Our starting design is a 122-residue nanobody that sits against a helical stretch of its target, the large ribosomal subunit protein uL29 from Saccharolobus solfataricus.

Here is the target: MTVDPEELRKMETGDLLKKLDELKLELIKLRVQSRMGTLKNTASIRNTRKDIARILTVLSEKKKVKREKVENK

And here is the nanobody: QVQLQESGGGSVQPGGSLTLSCAASGYTSSIIVMGWFRQAPGKENEGVAAIFTINDSTTYADSVKGRFTISRDNAKDTVYLRMNSLKPEDTAIYYCASIGDNNDGDRDFRYWGQGTQVTVSS

The two are predicted to dock like this:
Amino acid sequence: MTVDPEELRKMETGDLLKKLDELKLELIKLRVQSRMGTLKNTASIRNTRKDIARILTVLSEKKKVKREKVENK
Amino acid sequence: QVQLQESGGGSVQPGGSLTLSCAASGYTSSIIVMGWFRQAPGKENEGVAAIFTINDSTTYADSVKGRFTISRDNAKDTVYLRMNSLKPEDTAIYYCASIGDNNDGDRDFRYWGQGTQVTVSS
Repeated sequence: MTVDPEELRKMETGDLLKKLDELKLELIKLRVQSRMGTLKNTASIRNTRKDIARILTVLSEKKKVKREKVENK
Repeated sequence: QVQLQESGGGSVQPGGSLTLSCAASGYTSSIIVMGWFRQAPGKENEGVAAIFTINDSTTYADSVKGRFTISRDNAKDTVYLRMNSLKPEDTAIYYCASIGDNNDGDRDFRYWGQGTQVTVSS
């Protein structure tokens, strides 16, 4: 359910952004299911939030590395 | 900023059918989920069905699966709830509601219609 941040760091920025969009949609679906009383795994909302947070952290790390390389050149 | 208007309620006998409509107006491009809720006398508001505007995926309460169908028209600003095999326990005020895309990421049903009465009695 949650992903290893080191595996995320190996992904390209474009793939990470696509995954982020997919998880945001999944989070909306889970919240609707919770509101409808049909959500079976209530921990799934928390786990999806964790995955989103990890992707955002990795994207921020990639921006910092790219900025440092440009500044050194 | 979104207005929702329900229609199609009425009285039917058990086993009958009704189709509810919900027309959206205003900033409708922001709508990401449209859904139906209902409230029977003396009971809490409960979810019935919802549809996601991006891919038309749907979810239903267990009590209505196989009997109710949510759909959208081609214009995407109107949502329908087709109700078949109606039972007395389906008697309620039915509300249309929507989730919009907003700047602070709020993902709750913020816009509600006025409700339409459905009565199922012998």

Numbering runs sequentially along each chain, without an antibody scheme. From CDR1, Ile32 rests on target Ile28, and Val33 on target Val32. From CDR2, Phe52 covers target Ile28, Lys29 and Val32, while Ile54 meets target Leu25. CDR3 lays Arg107 against target Ile28 and Phe109 against target Arg35, and framework Phe37 touches target Arg35 and Met36.

All structures and outcomes here are computed predictions, plausible but unverified by experiment. Each candidate edits the best binder so far, which we call the parent.

## Candidate 1

We begin with leucine in place of both Val33 and Asn55, and proline in place of Thr59. Predicted affinity falls. No reliable pose emerges, so contacts cannot tell us why, though proline might distort the backbone.

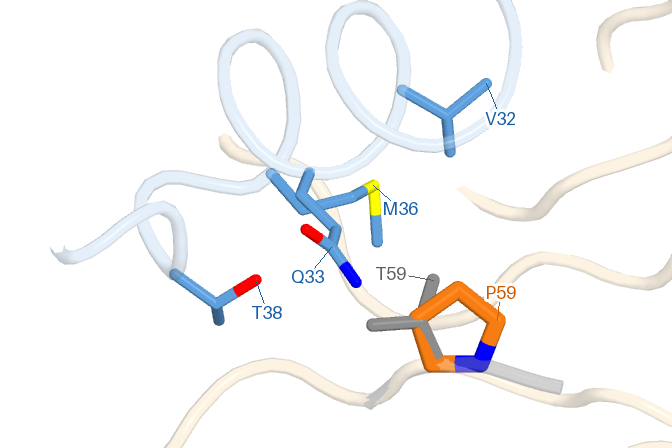
Proline in place of Thr59, overlaid on the parent's pose near target Val32 and Met36, with the old side chain gray, the new orange and target residues blue. The close-ups each come from a single predicted structure, whose polar contacts are dashed; only those that persist from model to model count as bonds in the text.

## Candidate 2

Next comes phenylalanine in place of Ile32, with leucine in place of both Val33 and Phe52. This binder is expected to bind less tightly. Its placement is uncertain; reshaping these side chains together may spoil the fit around target Ile28 and Val32.

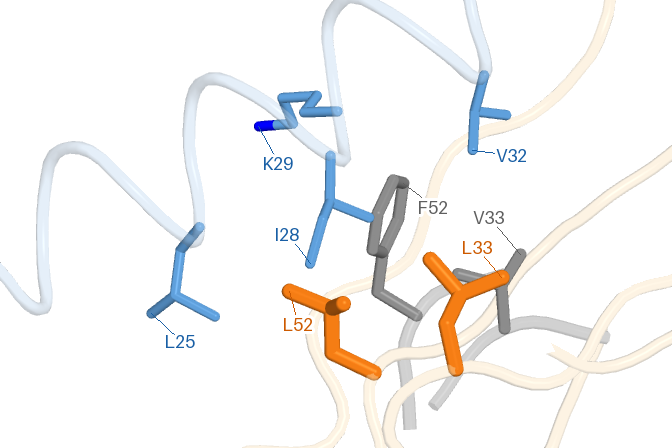
Leucines in place of Phe52 and Val33, near target Ile28 and Val32.

## Candidate 3

Take aspartate in place of Phe52, glutamine in place of Thr59 and lysine in place of Phe109. The computed outcome is a less stable complex. The pose is unresolved, but trading two contacting rings for charges plausibly sacrifices nonpolar packing.

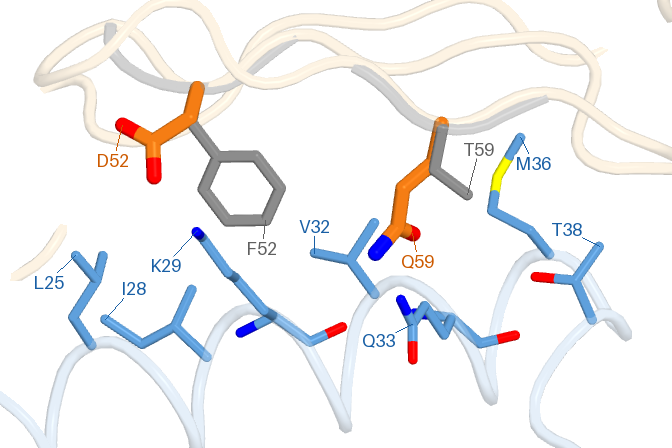
Binder Asp52 and Gln59, overlaid on the parent's pose near target Lys29 and Val32.

## Candidate 4

Now we have tyrosine in place of Phe52, leucine in place of Ile99 and lysine in place of Arg107. The modelled complex is about as tight as the parent's. Binder positions 52 and 107 release target Ile28, and Phe37 leaves target Met36. Perhaps compensating, binder Asn45 gains a hydrogen bond to target Arg35. The parent stays.

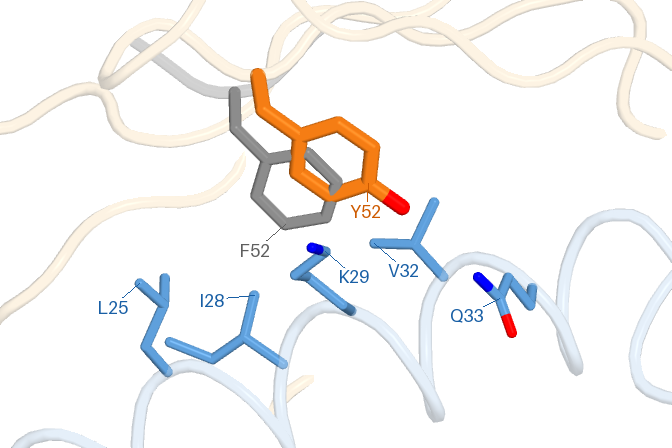
Tyrosine in place of Phe52, near target Lys29 and Val32.

## Candidate 5

Consider serine in place of Val33, with glutamate in place of both Ser57 and Ile99. These edits seem to hurt predicted binding. Without a dependable pose, we can only suspect that target Val32 tolerates polar neighbours poorly.

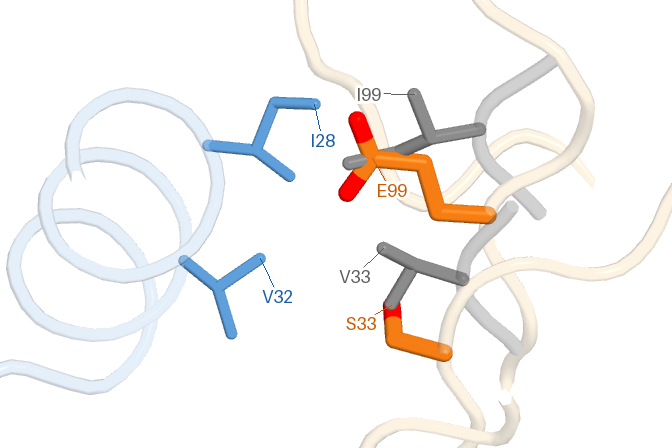
Binder Ser33 and Glu99, near target Ile28 and Val32.

## Candidate 6

Here we have isoleucine in place of Val33, glutamine in place of Phe52 and asparagine in place of Thr59. The predicted hold is looser than the parent's. No clear pose results; polar glutamine may be a poor substitute for the ring.

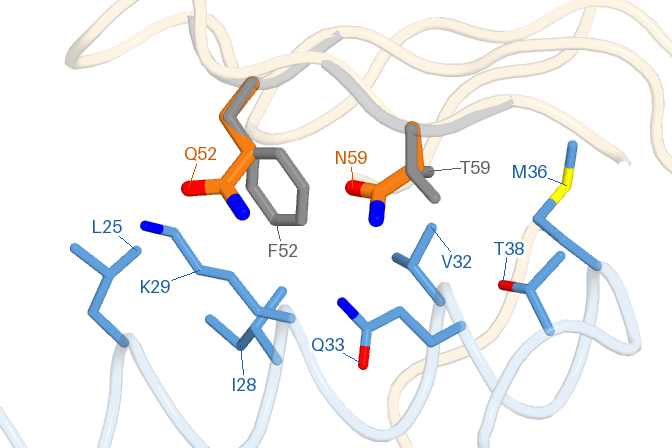
Binder Asn59 and Gln52, overlaid on the parent's pose near target Val32 and Met36.

## Candidate 7

Try methionine in place of Ile32 and isoleucine in place of Phe52. Computed affinity is essentially unchanged. Methionine still meets target Ile28, isoleucine retains only target Lys29, and binder Arg107 picks up target Arg31. A ring at 52 appears dispensable here, but we keep the parent.

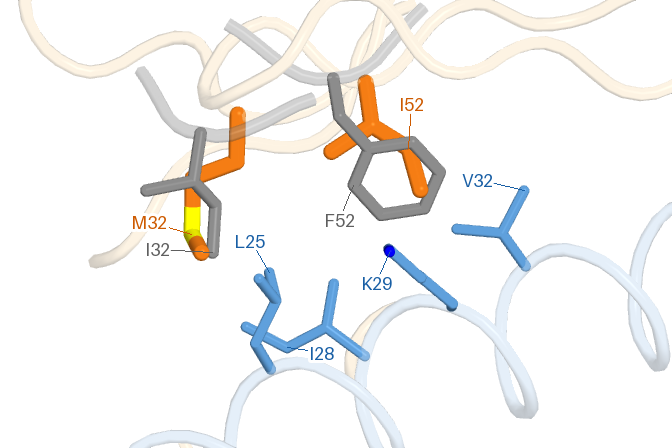
Binder Ile52 and Met32, near target Ile28 and Lys29.

## Candidate 8

Next are isoleucine in place of Val33, tyrosine in place of Ala50 and valine in place of Phe52. We can expect weaker binding. Alanine only grazes target Val32 and Met36, and tyrosine might crowd them, though the pose is too uncertain to say.

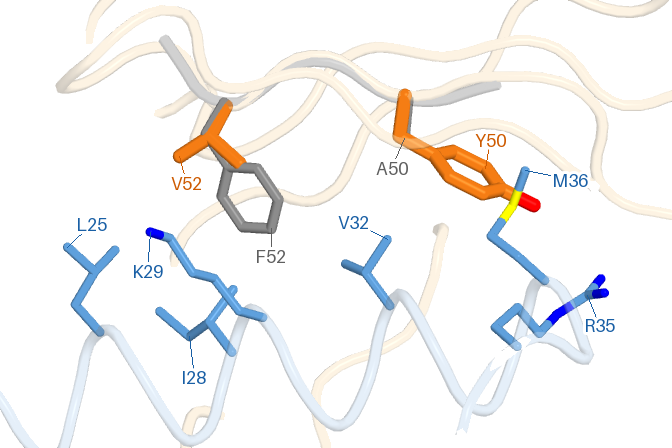
Binder Val52 and Tyr50, overlaid on the parent's pose near target Val32 and Met36.

## Candidate 9

This one has glycine in place of Val33, tyrosine in place of Phe52 and valine in place of Ile99. The edits destabilize the modelled complex. There is no trustworthy pose, but glycine removes the side chain resting on target Val32, a plausible cost.

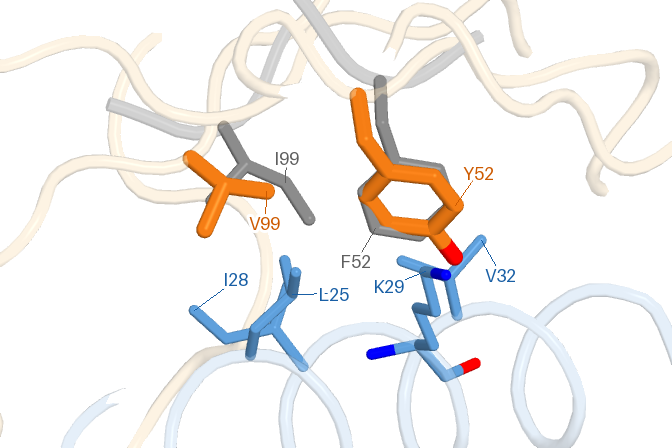
Binder Tyr52 and Val99, near target Ile28 and Val32.

## Candidate 10

Now take tyrosine in place of Val33, valine in place of Phe52 and tryptophan in place of Phe109. The predicted complex is less tight than the parent's. All three positions touch the target in the parent, and without a settled pose we cannot assign blame.

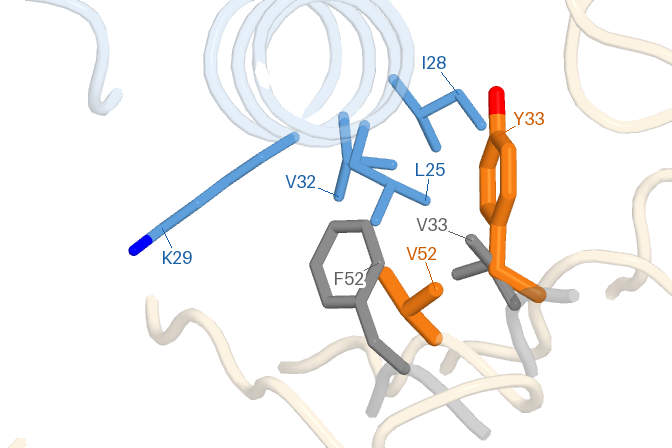
Binder Val52 and Tyr33, near target Lys29 and Val32.

## Candidate 11

Consider tyrosine in place of Ile32, leucine in place of Phe52 and valine in place of Arg107. This seems to do little to predicted binding. Tyrosine keeps target Ile28, while leucine holds only target Lys29. Valine lies against target Leu27 and Ile28, with a backbone hydrogen bond to target Arg31. Binder Asp106 also pairs with that arginine, and Thr59 reaches target Val32. Gains and losses may cancel, and the starting design remains the parent.

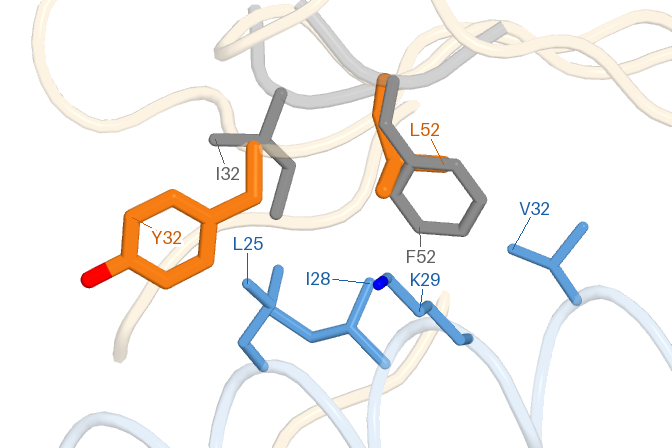
Binder Leu52 and Tyr32, near target Ile28 and Lys29.

## Candidate 12

Here we have tyrosine in place of both Val33 and Phe52, and proline in place of Gly105. The computed hold is firmer. Where valine meets only target Val32, Tyr33 also spans target Ile28 and Lys29. Tyr52 shifts to target Leu25 while keeping Lys29, and Pro105 reaches target Lys24, where glycine has no lasting contact.

Binder Asp106 gains salt bridges to target Arg31 and Arg49. Target Arg35 loses binder Phe109 but forms a backbone hydrogen bond with binder Gly47. Broader coverage of the helix probably helps, yet each tyrosine has appeared in a losing candidate, so credit belongs to the combination. All three edits carry forward.

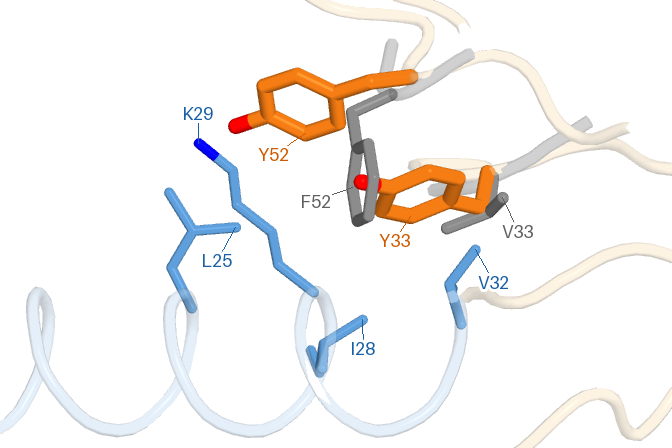
Tyrosines in place of Val33 and Phe52, near target Leu25, Ile28, Lys29 and Val32.

## Candidate 13

Try threonine in place of Arg107 and serine in place of Asp108. This binder is predicted to bind far less tightly. In the parent, Arg107 merely brushes target Arg31, whereas Asp108 lies against target Arg35 and forms a salt bridge. Losing that pairing without a replacement may be the cost, though no convincing pose confirms it.

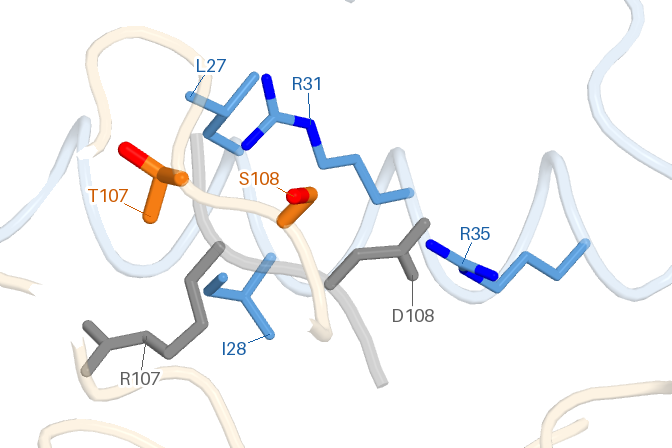
Binder Thr107 and Ser108, near target Arg31 and Arg35.

## Candidate 14

Next is valine in place of both Thr59 and Asp108. The edits stabilize the modelled complex. Position 59 stays on target Met36. Val108 exchanges the bridge to target Arg35 for packing against target Ile28 and Arg31, and binder Pro105 also reaches that isoleucine. Nonpolar contact can apparently replace the charge pair. Both valines join the parent.

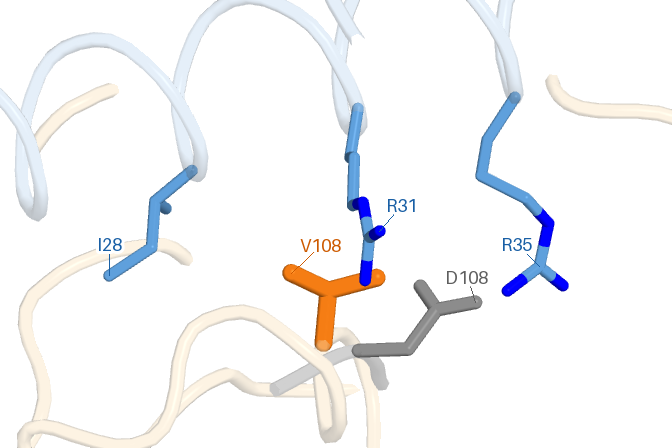
Valine in place of Asp108, near target Ile28, Arg31 and Arg35.

## Candidate 15

Now we have aspartate in place of Asn55, glutamate in place of Asp106 and tryptophan in place of Phe109. The predicted complex is tighter than the parent's. In this parent Asp106 bridges only to target Arg31; glutamate also engages target Arg49, perhaps through its longer reach. Position 109 stays on target Val32, and 55 still has no steady partner. The backbone hydrogen bond to target Arg35 passes from binder Gly47 to Asn45, and Pro105 leaves target Ile28. We keep all three edits.

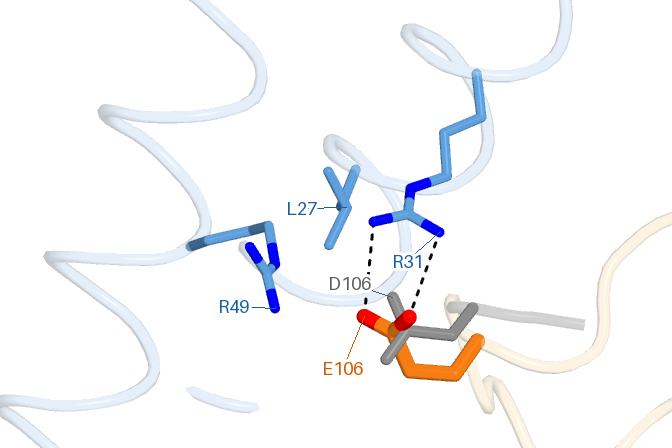
Glutamate in place of Asp106, near target Arg31 and Arg49.

## Candidate 16

Take asparagine in place of Gly100, glutamate in place of Arg107 and aspartate in place of Val108. The expected hold is neither clearly firmer nor looser. Asp108 leaves target Ile28 and restores the bridge to target Arg35, while the other two edited residues contribute little contact. Binder Val59, Pro105 and Glu106 gain contacts, but the exchange looks even, and the parent stays.

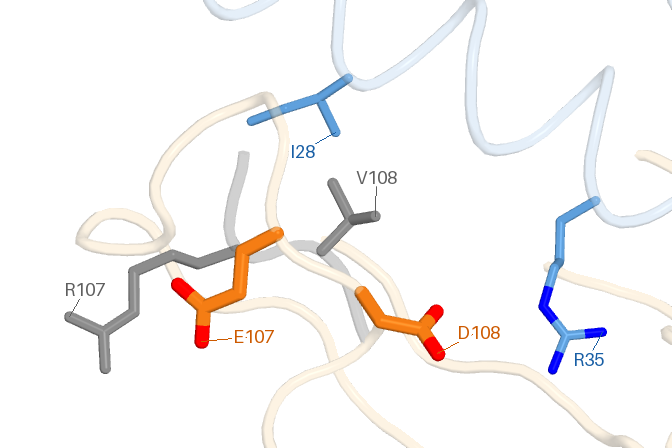
Binder Asp108 and Glu107, near target Ile28 and Arg35.

## What the predictions favor

The best design is candidate 15, predicted to bind far better than the start, with moderate confidence in its interface.

Its sequence is: QVQLQESGGGSVQPGGSLTLSCAASGYTSSIIYMGWFRQAPGKENEGVAAIYTIDDSTVYADSVKGRFTISRDNAKDTVYLRMNSLKPEDTAIYYCASIGDNNDPERVWRYWGQGTQVTVSS

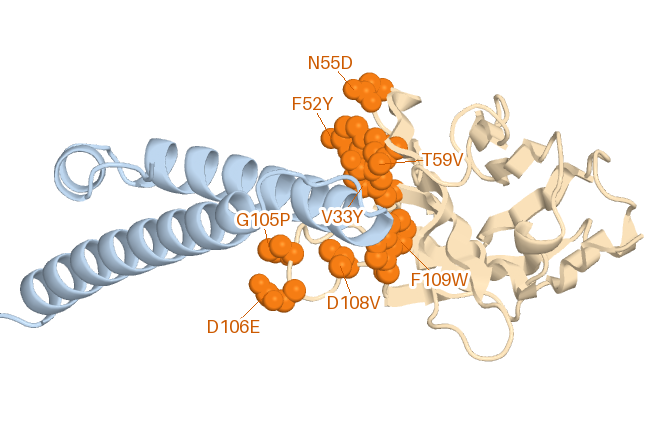
The final complex, with the target pale blue, the binder pale orange and side chains differing from the start as orange spheres.

The predictions favor broad packing along the target helix from Lys24 to Met36. The binder supplies tyrosines at 33 and 52 together with proline at 105, nonpolar side chains at 32 and 99 against target Ile28, and a ring at 109 on target Val32. Binder Phe37 and Val59 cover target Met36.

They also favor partners for the target's arginines: an acid at binder 106 for Arg31 and Arg49, and hydrogen bonds from binder Asn45 for Arg35. Binder position 108 can either pack with valine or pair with aspartate.

What should we avoid? The predictions disfavor threonine and serine together at 107 and 108, and combinations putting serine or glycine at 33, or aspartate or glutamine at 52. Since no edit is tested alone, each of these preferences may depend on its neighbours.